# Designing a minibinder for carbon monoxide dehydrogenase

The target is carbon monoxide dehydrogenase from Alphaproteobacteria, possibly a single domain of it.

Target sequence: MAFKMDGESVLPAGRETVWANLNDPETLKACIPGCQELEQKENGGFSAVVKVKIGPVSATFKGSVDLTDLDPPSGYRIVGQGEGGAAGFARGGATVGLIEQEDGTLLRYDVDAVIGGRLAQLGGRLVNGVAKKLADEFFAKFAQLIEERHGTASV

Starting binder: MPLTPEQRKYFADKFDRFFDEYTKDIDLTPEERKRIKKILKKWFLEFVEALIKIDKDLELDEEDMRNIFKFLRDGYLN

In silico complex, binder last:
């Protein structure tokens, strides 16, 4: 099943600060909902173990991504895959762009992936809704952490 | 936000119809059928409730509910 999702988030720091935090494994681990483990690989990518629970359904996903098309602090592409065992798998990538604004950074993302296994049975509409919510939770927490760490720097 | 009594009845009635339709060709004893139906119905209502909490503007149509049923059925029976 083809899966496409895009969105944006306004972040309360300059692009250099946003970029640094997007490449900090401790920050990513704190922001990814259900993240159990996250490590930065030698090539700069990430591997993670994430547990997702929706009502009575719980699945643990193990995944690995690589970063490509690096253009610090403006953007990059994520390419990788995740395996949730009986729940299914995802493979593909996302393009991330950072646009400087007067009072912060506009982050835009564009996901293009293939989803298979039992997750595909739910259909694109439901999978998109859950994925969008998870993304929104990530960026809400990310913005909160950036504000806590760097908010005094804007004074 | 828990399902209202009206919502719970609506989704429970949909579940009962789907269960009969999608399990009619599965060789289950009466006791197995009763036990599986009870468990899957609980899971179905809990999953629907969780999805509505995620996006309260989400209107689950019949296709969505059938997909949820099949997803939960295959997860339980497999």
């Amino acid at each position: 099943m083809a899966f496409k999702m895009d969105g944006e988030s306004v972040l309360p720091a300059g692009r250099e600060t946003v970029w640094a935090n997007l490449n900090d494994p401790e920050t990513l681990k704190a922001c990814i909902p259900g993240c159990q483990e996250l490590e930065q690989k030698e090539n700069g990518g990430f591997s993670a173990v994430v547990k997702v629970k929706i009502g009575p359904v719980s699945a643990t996903f193990k995944g690995s991504v690589d970063l490509t098309d690096l253009d610090p602090p403006s953007g990059y592409r994520i390419v990788g895959q995740g395996e949730g065992g009986a729940a299914g798998f995802a493979r593909g990538g996302a393009t991330v762009g950072l646009i400087e604004q007067e009072d912060g950074t506009l982050l835009r993302y564009d996901v293009d992936a293939v989803i298979g296994g039992r997750l595909a049975q739910l259909g694109g509409r439901l999978v998109n809704g859950v994925a969008k919510k998870l993304a929104d939770e990530f960026f809400a927490k990310f913005a909160q952490l950036i504000e806590e760490r760097h908010g005094t720097a804007s004074v | 936000m828990p399902l209202t009594p009206e919502q719970r009845k609506y989704f429970a009635d949909k579940f009962d119809r789907f269960f009969d339709e999608y399990t009619k060709d599965i060789d289950l004893t009466p006791e197995e059928r009763k036990r599986i139906k009870k468990i899957l119905k609980k899971w179905f209502l809990e999953f629907v409730e969780a999805l509505i909490k995620i996006d309260k503007d989400l209107e689950l149509d019949e296709e969505d509910m059938r997909n949820i049923f099949k997803f939960l059925r295959d997860g339980y029976l497999n």

All structures and outcomes here are computed predictions, not laboratory measurements.

## The binder's second and third helices and their connecting loop

Problem. Binder Glu59, in the loop, makes a backbone hydrogen bond to target Arg125, while Leu72 in helix 3 grazes target Val57 and Arg118. For the E59Y+L72Y variant, indicate the direction of any predicted change in binding.

Solution. Downward: predicted binding deteriorates sharply, and no reliable pose emerges. The bulky tyrosines may be hard to accommodate, but neither can be blamed alone. The starting binder remains the best design so far.

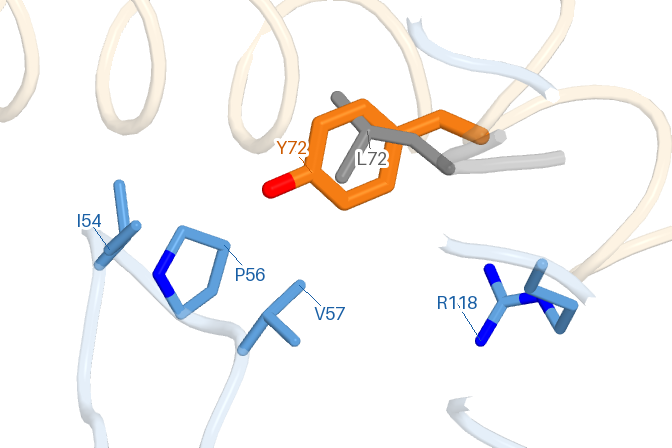
L72Y near target Ile54, Pro56, Val57 and Arg118, with the old side chain gray, the new one orange and target residues blue. Only one of the repeated predictions is pictured each time, with dashes for its possible hydrogen bonds; a bond that most other predictions lack is treated as absent in the text.

Problem. In helix 3, Asn67 rests on target Leu122. Phe71 lies against target Val57, Arg118 and Leu122, with a backbone hydrogen bond to Arg118. Explain what N67Y+F71L does to predicted binding.

Solution. It severely impairs predicted binding, leaving the pose uncertain. Leucine probably covers less of this greasy patch than phenylalanine, and tyrosine may crowd position 67.

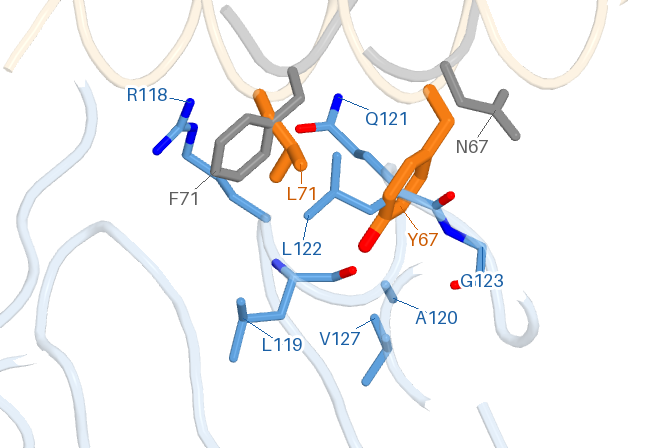
N67Y+F71L overlaid on the earlier pose, near target Arg118, Gln121 and Leu122.

Problem. Binder Ile54, in helix 2, contacts the target's own Ile54 and Lys133. In helix 3, Gly75 skims target Arg118 and Leu77 has no lasting contact. Does I54D+G75A+L77R weaken or strengthen predicted binding?

Solution. It greatly weakens predicted binding, and the binder cannot be placed with confidence. Burying aspartate's charge against a hydrophobic surface is a plausible cause, though the other substitutions may contribute.

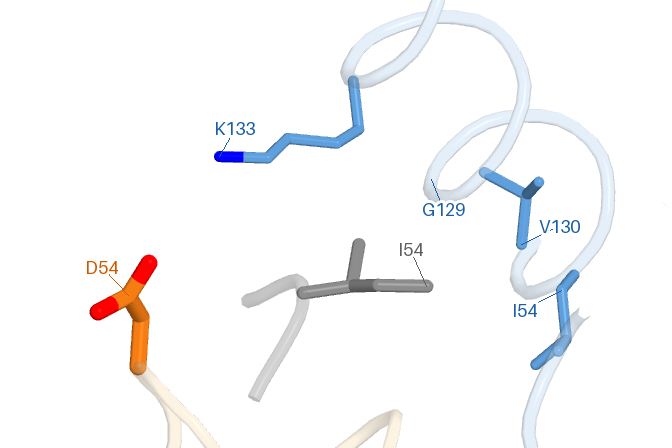
I54D overlaid on the earlier pose, near target Ile54, Val130 and Lys133.

Problem. Ala50 in helix 2 sits against target Ile54, Glu59 has its backbone bond to target Arg125, and Asp74 in helix 3 hydrogen-bonds to target Gln121. In what direction, if any, would A50L+E59H+D74L move predicted binding?

Solution. Steeply downward, with no dependable pose predicted. Leucine cannot reproduce the aspartate's side-chain hydrogen bonding, and it may be too large for position 50.

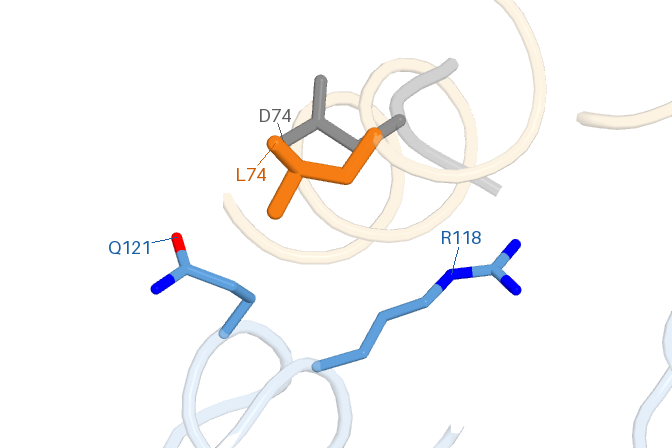
D74L beside target Arg118 and Gln121.

Problem. Leu51 in helix 2 leans on target Leu126, and Asp74 bonds to target Gln121. For L51F+D74L, indicate the direction of any predicted change in binding.

Solution. Downward: predicted binding deteriorates badly, again without a trustworthy pose. The recurrence of D74L casts suspicion on it, although a rigid ring at position 51 could also fit poorly.

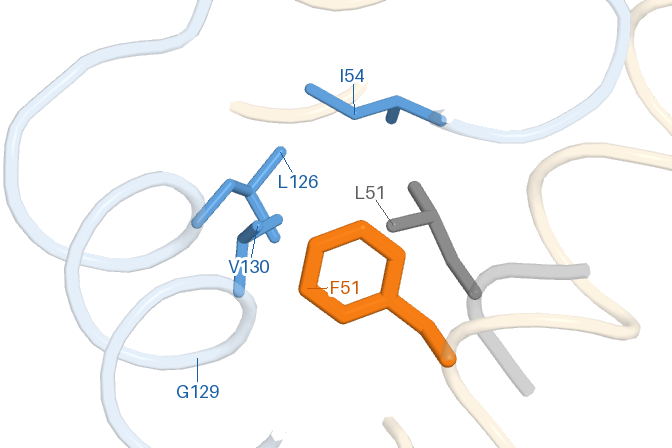
L51F among target Ile54, Leu126, Gly129 and Val130.

## Along helix 3

Problem. Binder Lys70 only brushes target Gln121, as Gly75 does target Arg118. Explain what K70T+G75L does to predicted binding.

Solution. It enhances predicted binding, and this variant becomes the best design so far. Thr70 stays marginal, while Leu75 now presses on target Val57, though Phe71 loses its backbone bond to target Arg118. Added hydrophobic contact, perhaps with a steadier helix once glycine is gone, is the likely explanation, but the substitutions are not tested separately.

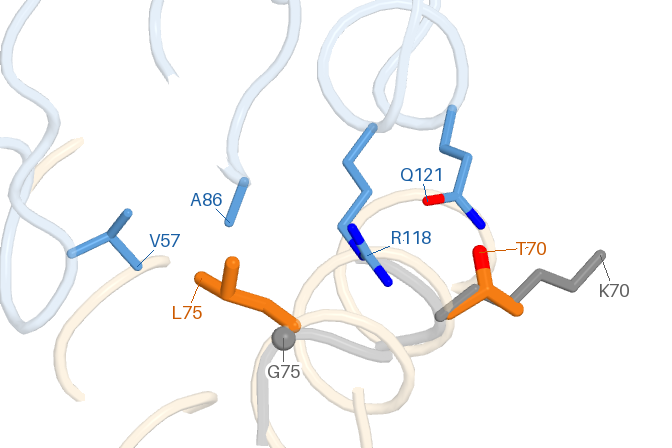
K70T+G75L with target Val57, Ala86, Arg118 and Gln121.

Problem. Binder Asn67 now both touches target Leu122 and hydrogen-bonds to its backbone, while Leu75 covers target Val57. Does N67F+L75H weaken or strengthen predicted binding?

Solution. It weakens predicted binding drastically, and no convincing pose remains. Histidine is a more polar partner for valine, and an aromatic ring at position 67 is again a suspect for crowding.

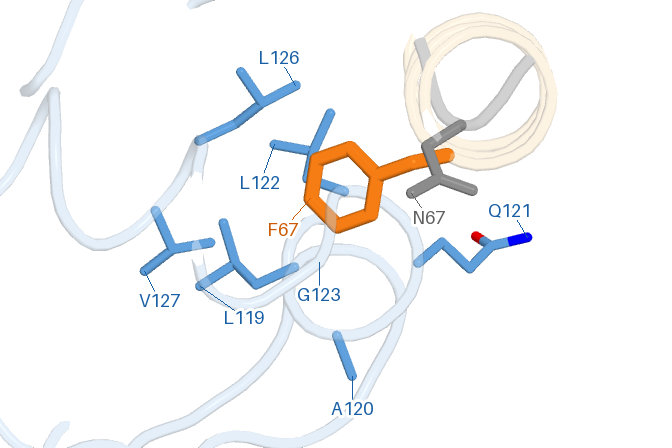
N67F overlaid on the earlier pose, near target Gln121, Leu122 and Gly123.

Problem. Binder Asp64 forms a salt bridge with target Arg125 and touches target Leu126, and Asn67 bonds to the backbone of target Leu122. In what direction, if any, would D64F+N67I move predicted binding?

Solution. Far downward, in the prediction. Phe64 lies on target Arg125 and Ile67 on Leu122, but both polar bonds vanish. Binder Ile68 also leaves target Leu126, and Asp74 releases target Gln121. New packing by binder Ile54 and Leu58 apparently cannot compensate.

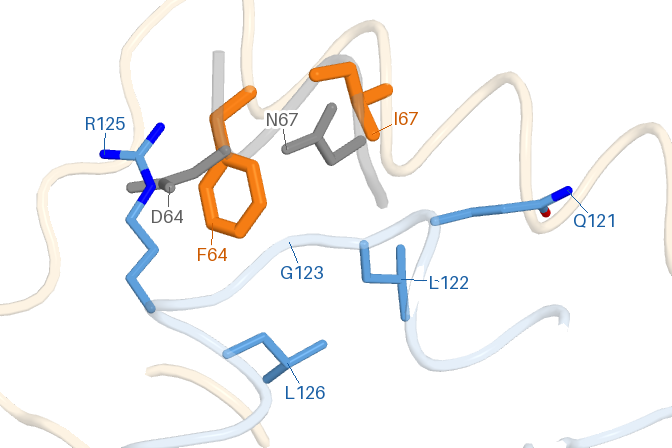
D64F+N67I near target Leu122, Arg125 and Leu126.

Problem. Leu58, in the loop, contacts target Leu126. Phe71 spans target Val57, Arg118 and Leu122, and Asp74 bonds to target Gln121. For L58Y+F71P+D74Y, indicate the direction of any predicted change in binding.

Solution. Downward: predicted binding deteriorates steeply and the pose is unresolved. Proline is the leading suspect, since it removes a well-connected ring and tends to break helices.

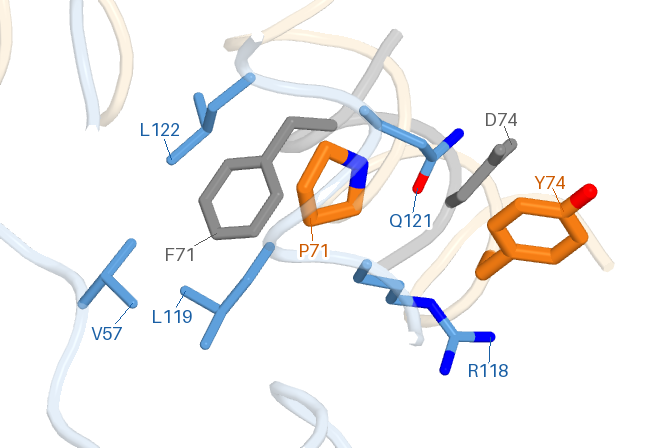
F71P+D74Y overlaid on the earlier pose, near target Val57, Arg118, Gln121 and Leu122.

Problem. Neither Asp25, in an earlier loop, nor Ile36, in helix 2, keeps contact with the target. Asp74 bonds to target Gln121. Explain what D25K+I36K+D74Y does to predicted binding.

Solution. It impairs predicted binding, though less severely than the preceding variant. The lysines stay off the interface. Tyr74 trades the hydrogen bond for packing on target Arg118, and Leu75 reaches target Ala86. The trade seems unfavorable, but the lysines could also affect the binder's fold or charge.

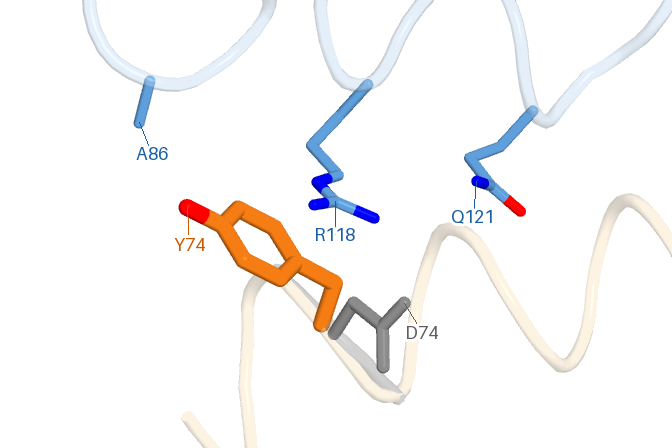
D74Y with target Ala86, Arg118 and Gln121.

## Facing the target's helical surface and neighboring strands

Problem. Binder Ile54 touches target Ile54 and Lys133, whereas Asp16 in helix 1 and Asp61 in the loop have no stable contacts. Does D16E+I54M+D61T weaken or strengthen predicted binding?

Solution. It strengthens predicted binding, making this the best design so far. Met54 lies on target Val130 and Lys133, Thr61 grazes target Arg125, and Glu16 stays clear. Flexible, nonpolar methionine may suit this surface better than branched isoleucine, although its share of the gain is unknown.

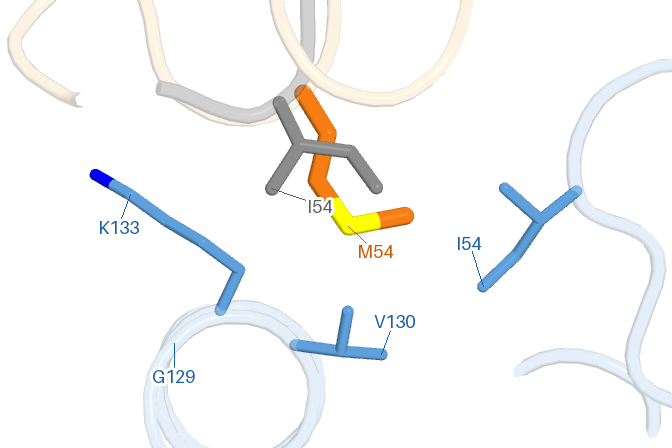
I54M among target Ile54, Gly129, Val130 and Lys133.

Problem. Binder Asn67 contacts target Gln121 and Leu122, bonding to the latter's backbone. The terminal Asn78 skims target Arg118. In what direction, if any, would N67L+N78E move predicted binding?

Solution. In no direction: predicted binding stays about level, and the pair is not adopted. Leu67 keeps only the packing on target Leu122. Glu78 forms a salt bridge with target Arg118, as does Asp74, which loses a backbone bond there. Gains may offset losses, but Asn67's hydrogen bond appears dispensable in this setting.

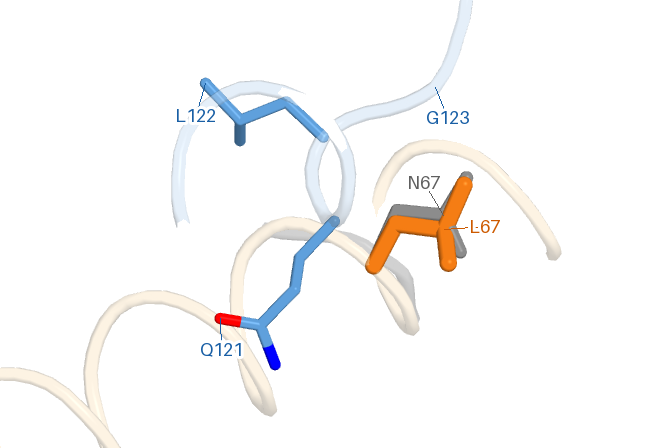
N67L beside target Gln121, Leu122 and Gly123.

Problem. Phe47, in helix 2, nestles among target Ile54, Pro56, Val57 and Leu122. Ala50 meets target Ile54, and Ile68 in helix 3 meets target Leu126. For F47Y+A50S+I68L, indicate the direction of any predicted change in binding.

Solution. Downward: predicted binding deteriorates greatly, with no credible pose. Tyrosine and serine bring hydroxyl groups to a nonpolar patch, where they probably lack partners. Leucine's different shape may matter too.

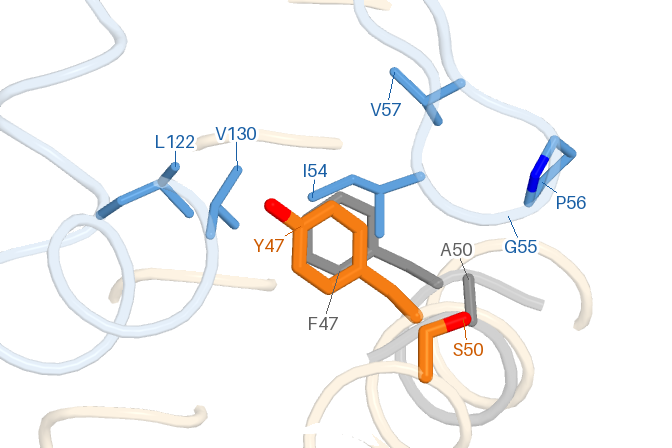
F47Y+A50S near target Ile54, Pro56, Val57 and Leu122.

Problem. Binder Asp64 pairs with target Arg125 and touches Leu126, while Leu72 grazes target Val57. Explain what D64E+L72E does to predicted binding.

Solution. It heavily impairs predicted binding. Glu64 preserves both interactions, and Glu72 has no persistent contact. Some contacts appear elsewhere, but Ala50 leaves target Ile54, Asp55 leaves target Lys133, and Asp74 loses its backbone bond to target Arg118. The longer acid at 64 may shift the binder, or a charge at 72 may unsettle nearby hydrophobic packing.

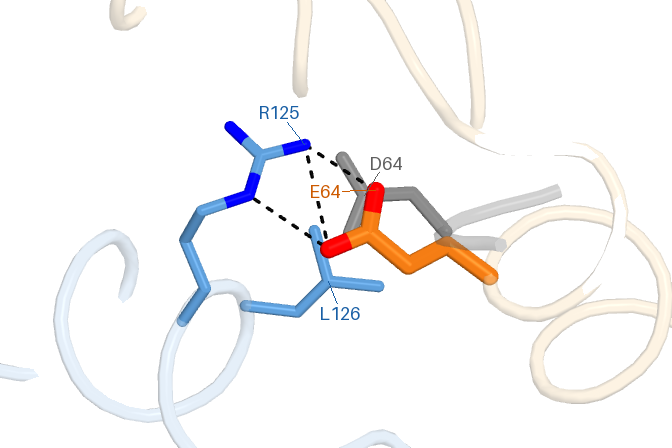
D64E with target Arg125 and Leu126.

## Helix 2 and the loop that follows

Problem. Binder Glu46 rests against target Pro56, and Ala50 against target Ile54. Does E46N+A50L weaken or strengthen predicted binding?

Solution. It weakens predicted binding substantially. Asn46 moves to target Gly55, and Leu50 only brushes target Lys53 and Ile54. Binder Trp43 slides from target Pro56 to Val57, and Phe47 loses both. This suggests that helix 2 is displaced, perhaps because leucine needs more room than alanine.

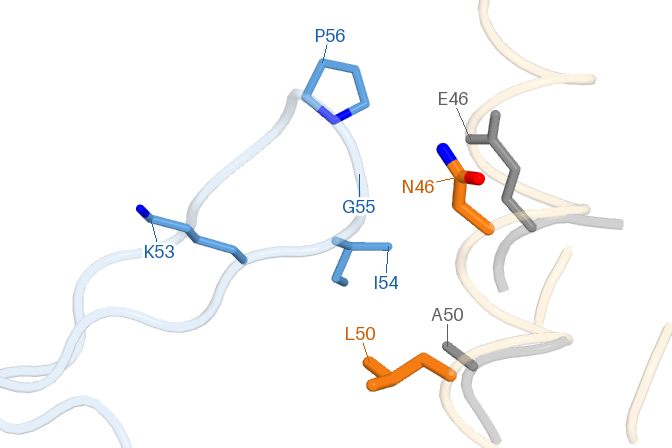
E46N+A50L along target Lys53, Ile54, Gly55 and Pro56.

Problem. Asp55, in the loop, touches target Lys133, and Leu72 lightly meets target Val57. In what direction, if any, would D55T+L72F move predicted binding?

Solution. Predicted binding essentially stays put, so the best design so far stands. Thr55 contacts target Gly129, and Phe72 covers target Pro56 and Val57. Leu51 and Leu58 gain target Leu126, but Leu75 loses target Val57, so packing may simply be redistributed. Position 72 can evidently hold a ring, so size alone is unlikely to explain the earlier tyrosine result.

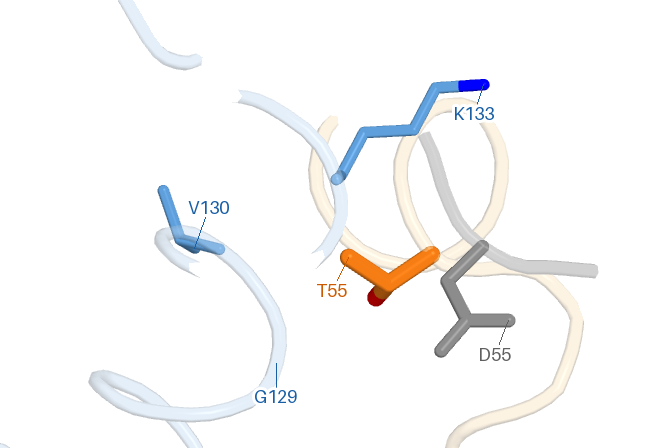
D55T near target Gly129, Val130 and Lys133.

Problem. Phe11, in helix 1, has no regular target contact, and Leu60, in the loop, skims target Leu126. For F11Y+L60P, indicate the direction of any predicted change in binding.

Solution. Upward: predicted binding improves, giving a new best design so far. Tyr11 stays away and Pro60 only grazes target Arg125, so their own contacts explain little. However, Asp57 gains a backbone bond to target Arg125, Leu58 meets target Gly129, and Leu51 meets target Leu126, while Asp74 loses its backbone bond to target Arg118. Proline may hold the loop in a useful shape, though Tyr11 could help indirectly.

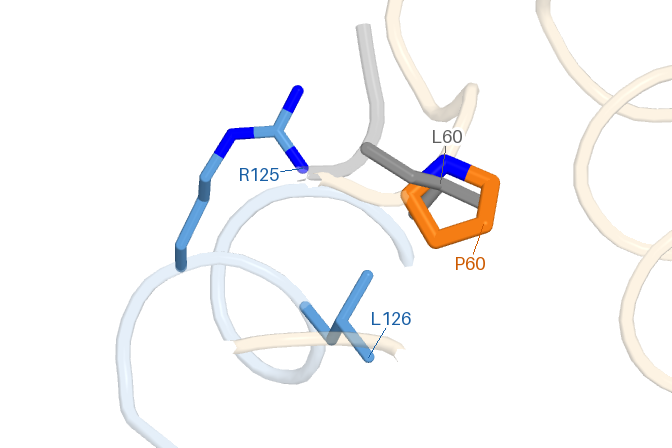
L60P beside target Arg125 and Leu126.

Problem. Binder Leu51 lies against target Ile54 and Leu126, and Ile68 also contacts target Leu126. Explain what L51M+I68Q does to predicted binding.

Solution. It strongly impairs predicted binding. Met51 keeps no firm contact, and Gln68 turns to target Gln121, bonding to its backbone. Leu58 loses target Val130, Asn67 its bond to target Leu122, and Asp74 its salt bridge with target Arg118. Losing the hydrophobic cover over target Leu126 probably lets the binder shift.

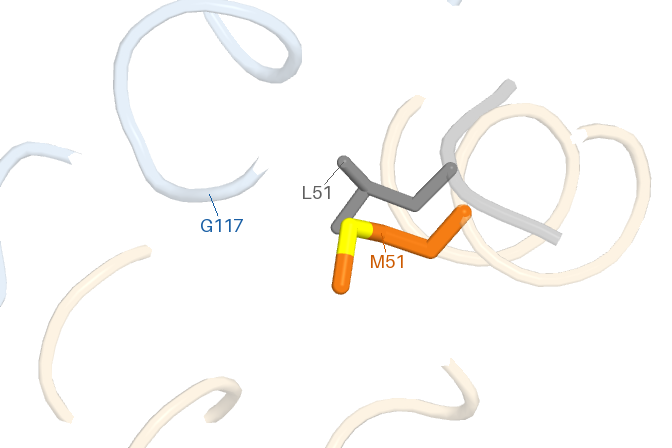
L51M with the old binder overlaid on the new pose, near target Gly117.

## The complete interface

The best design overall carries F11Y+D16E+I54M+L60P+D61T+K70T+G75L. It is predicted to bind far better than the starting binder, with a confidently modelled interface.

Final binder: MPLTPEQRKYYADKFERFFDEYTKDIDLTPEERKRIKKILKKWFLEFVEALIKMDKDLEPTEEDMRNIFTFLRDLYLN

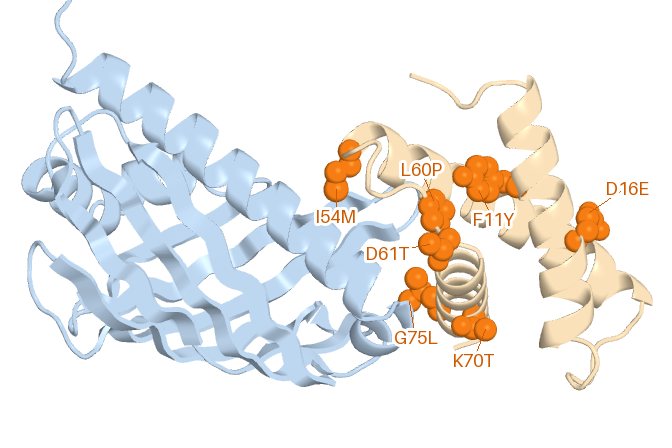
The final complex, with the target pale blue, the binder pale orange and side chains that differ from the start as orange spheres.

The predictions favor a hydrophobic center built from binder helices 2 and 3. Phe47 and Phe71 cover target Val57 and Leu122, with Trp43 and Glu46 against target Pro56 and a small Ala50 against target Ile54. Aliphatic Leu51 and Ile68 cover target Leu126. Leu75 extends the patch at target Val57, and Met54 and Leu58 extend it toward target Val130.

Around that center, they favor short polar side chains: Asp64 for target Arg125, Asp74 for target Arg118 and Gln121, and Asn67 for the backbone of target Leu122, although leucine at 67 is tolerated alongside Glu78. The connecting loop does best with Pro60, and adds backbone bonds from Asp57 and Glu59 to target Arg125.

The predictions disfavor charged or polar groups in the hydrophobic center, extra bulk at position 50, rings at 67, loss of the aspartates at 64 and 74, and proline within helix 3. Because every variant combines substitutions, each of these single-position preferences remains an inference.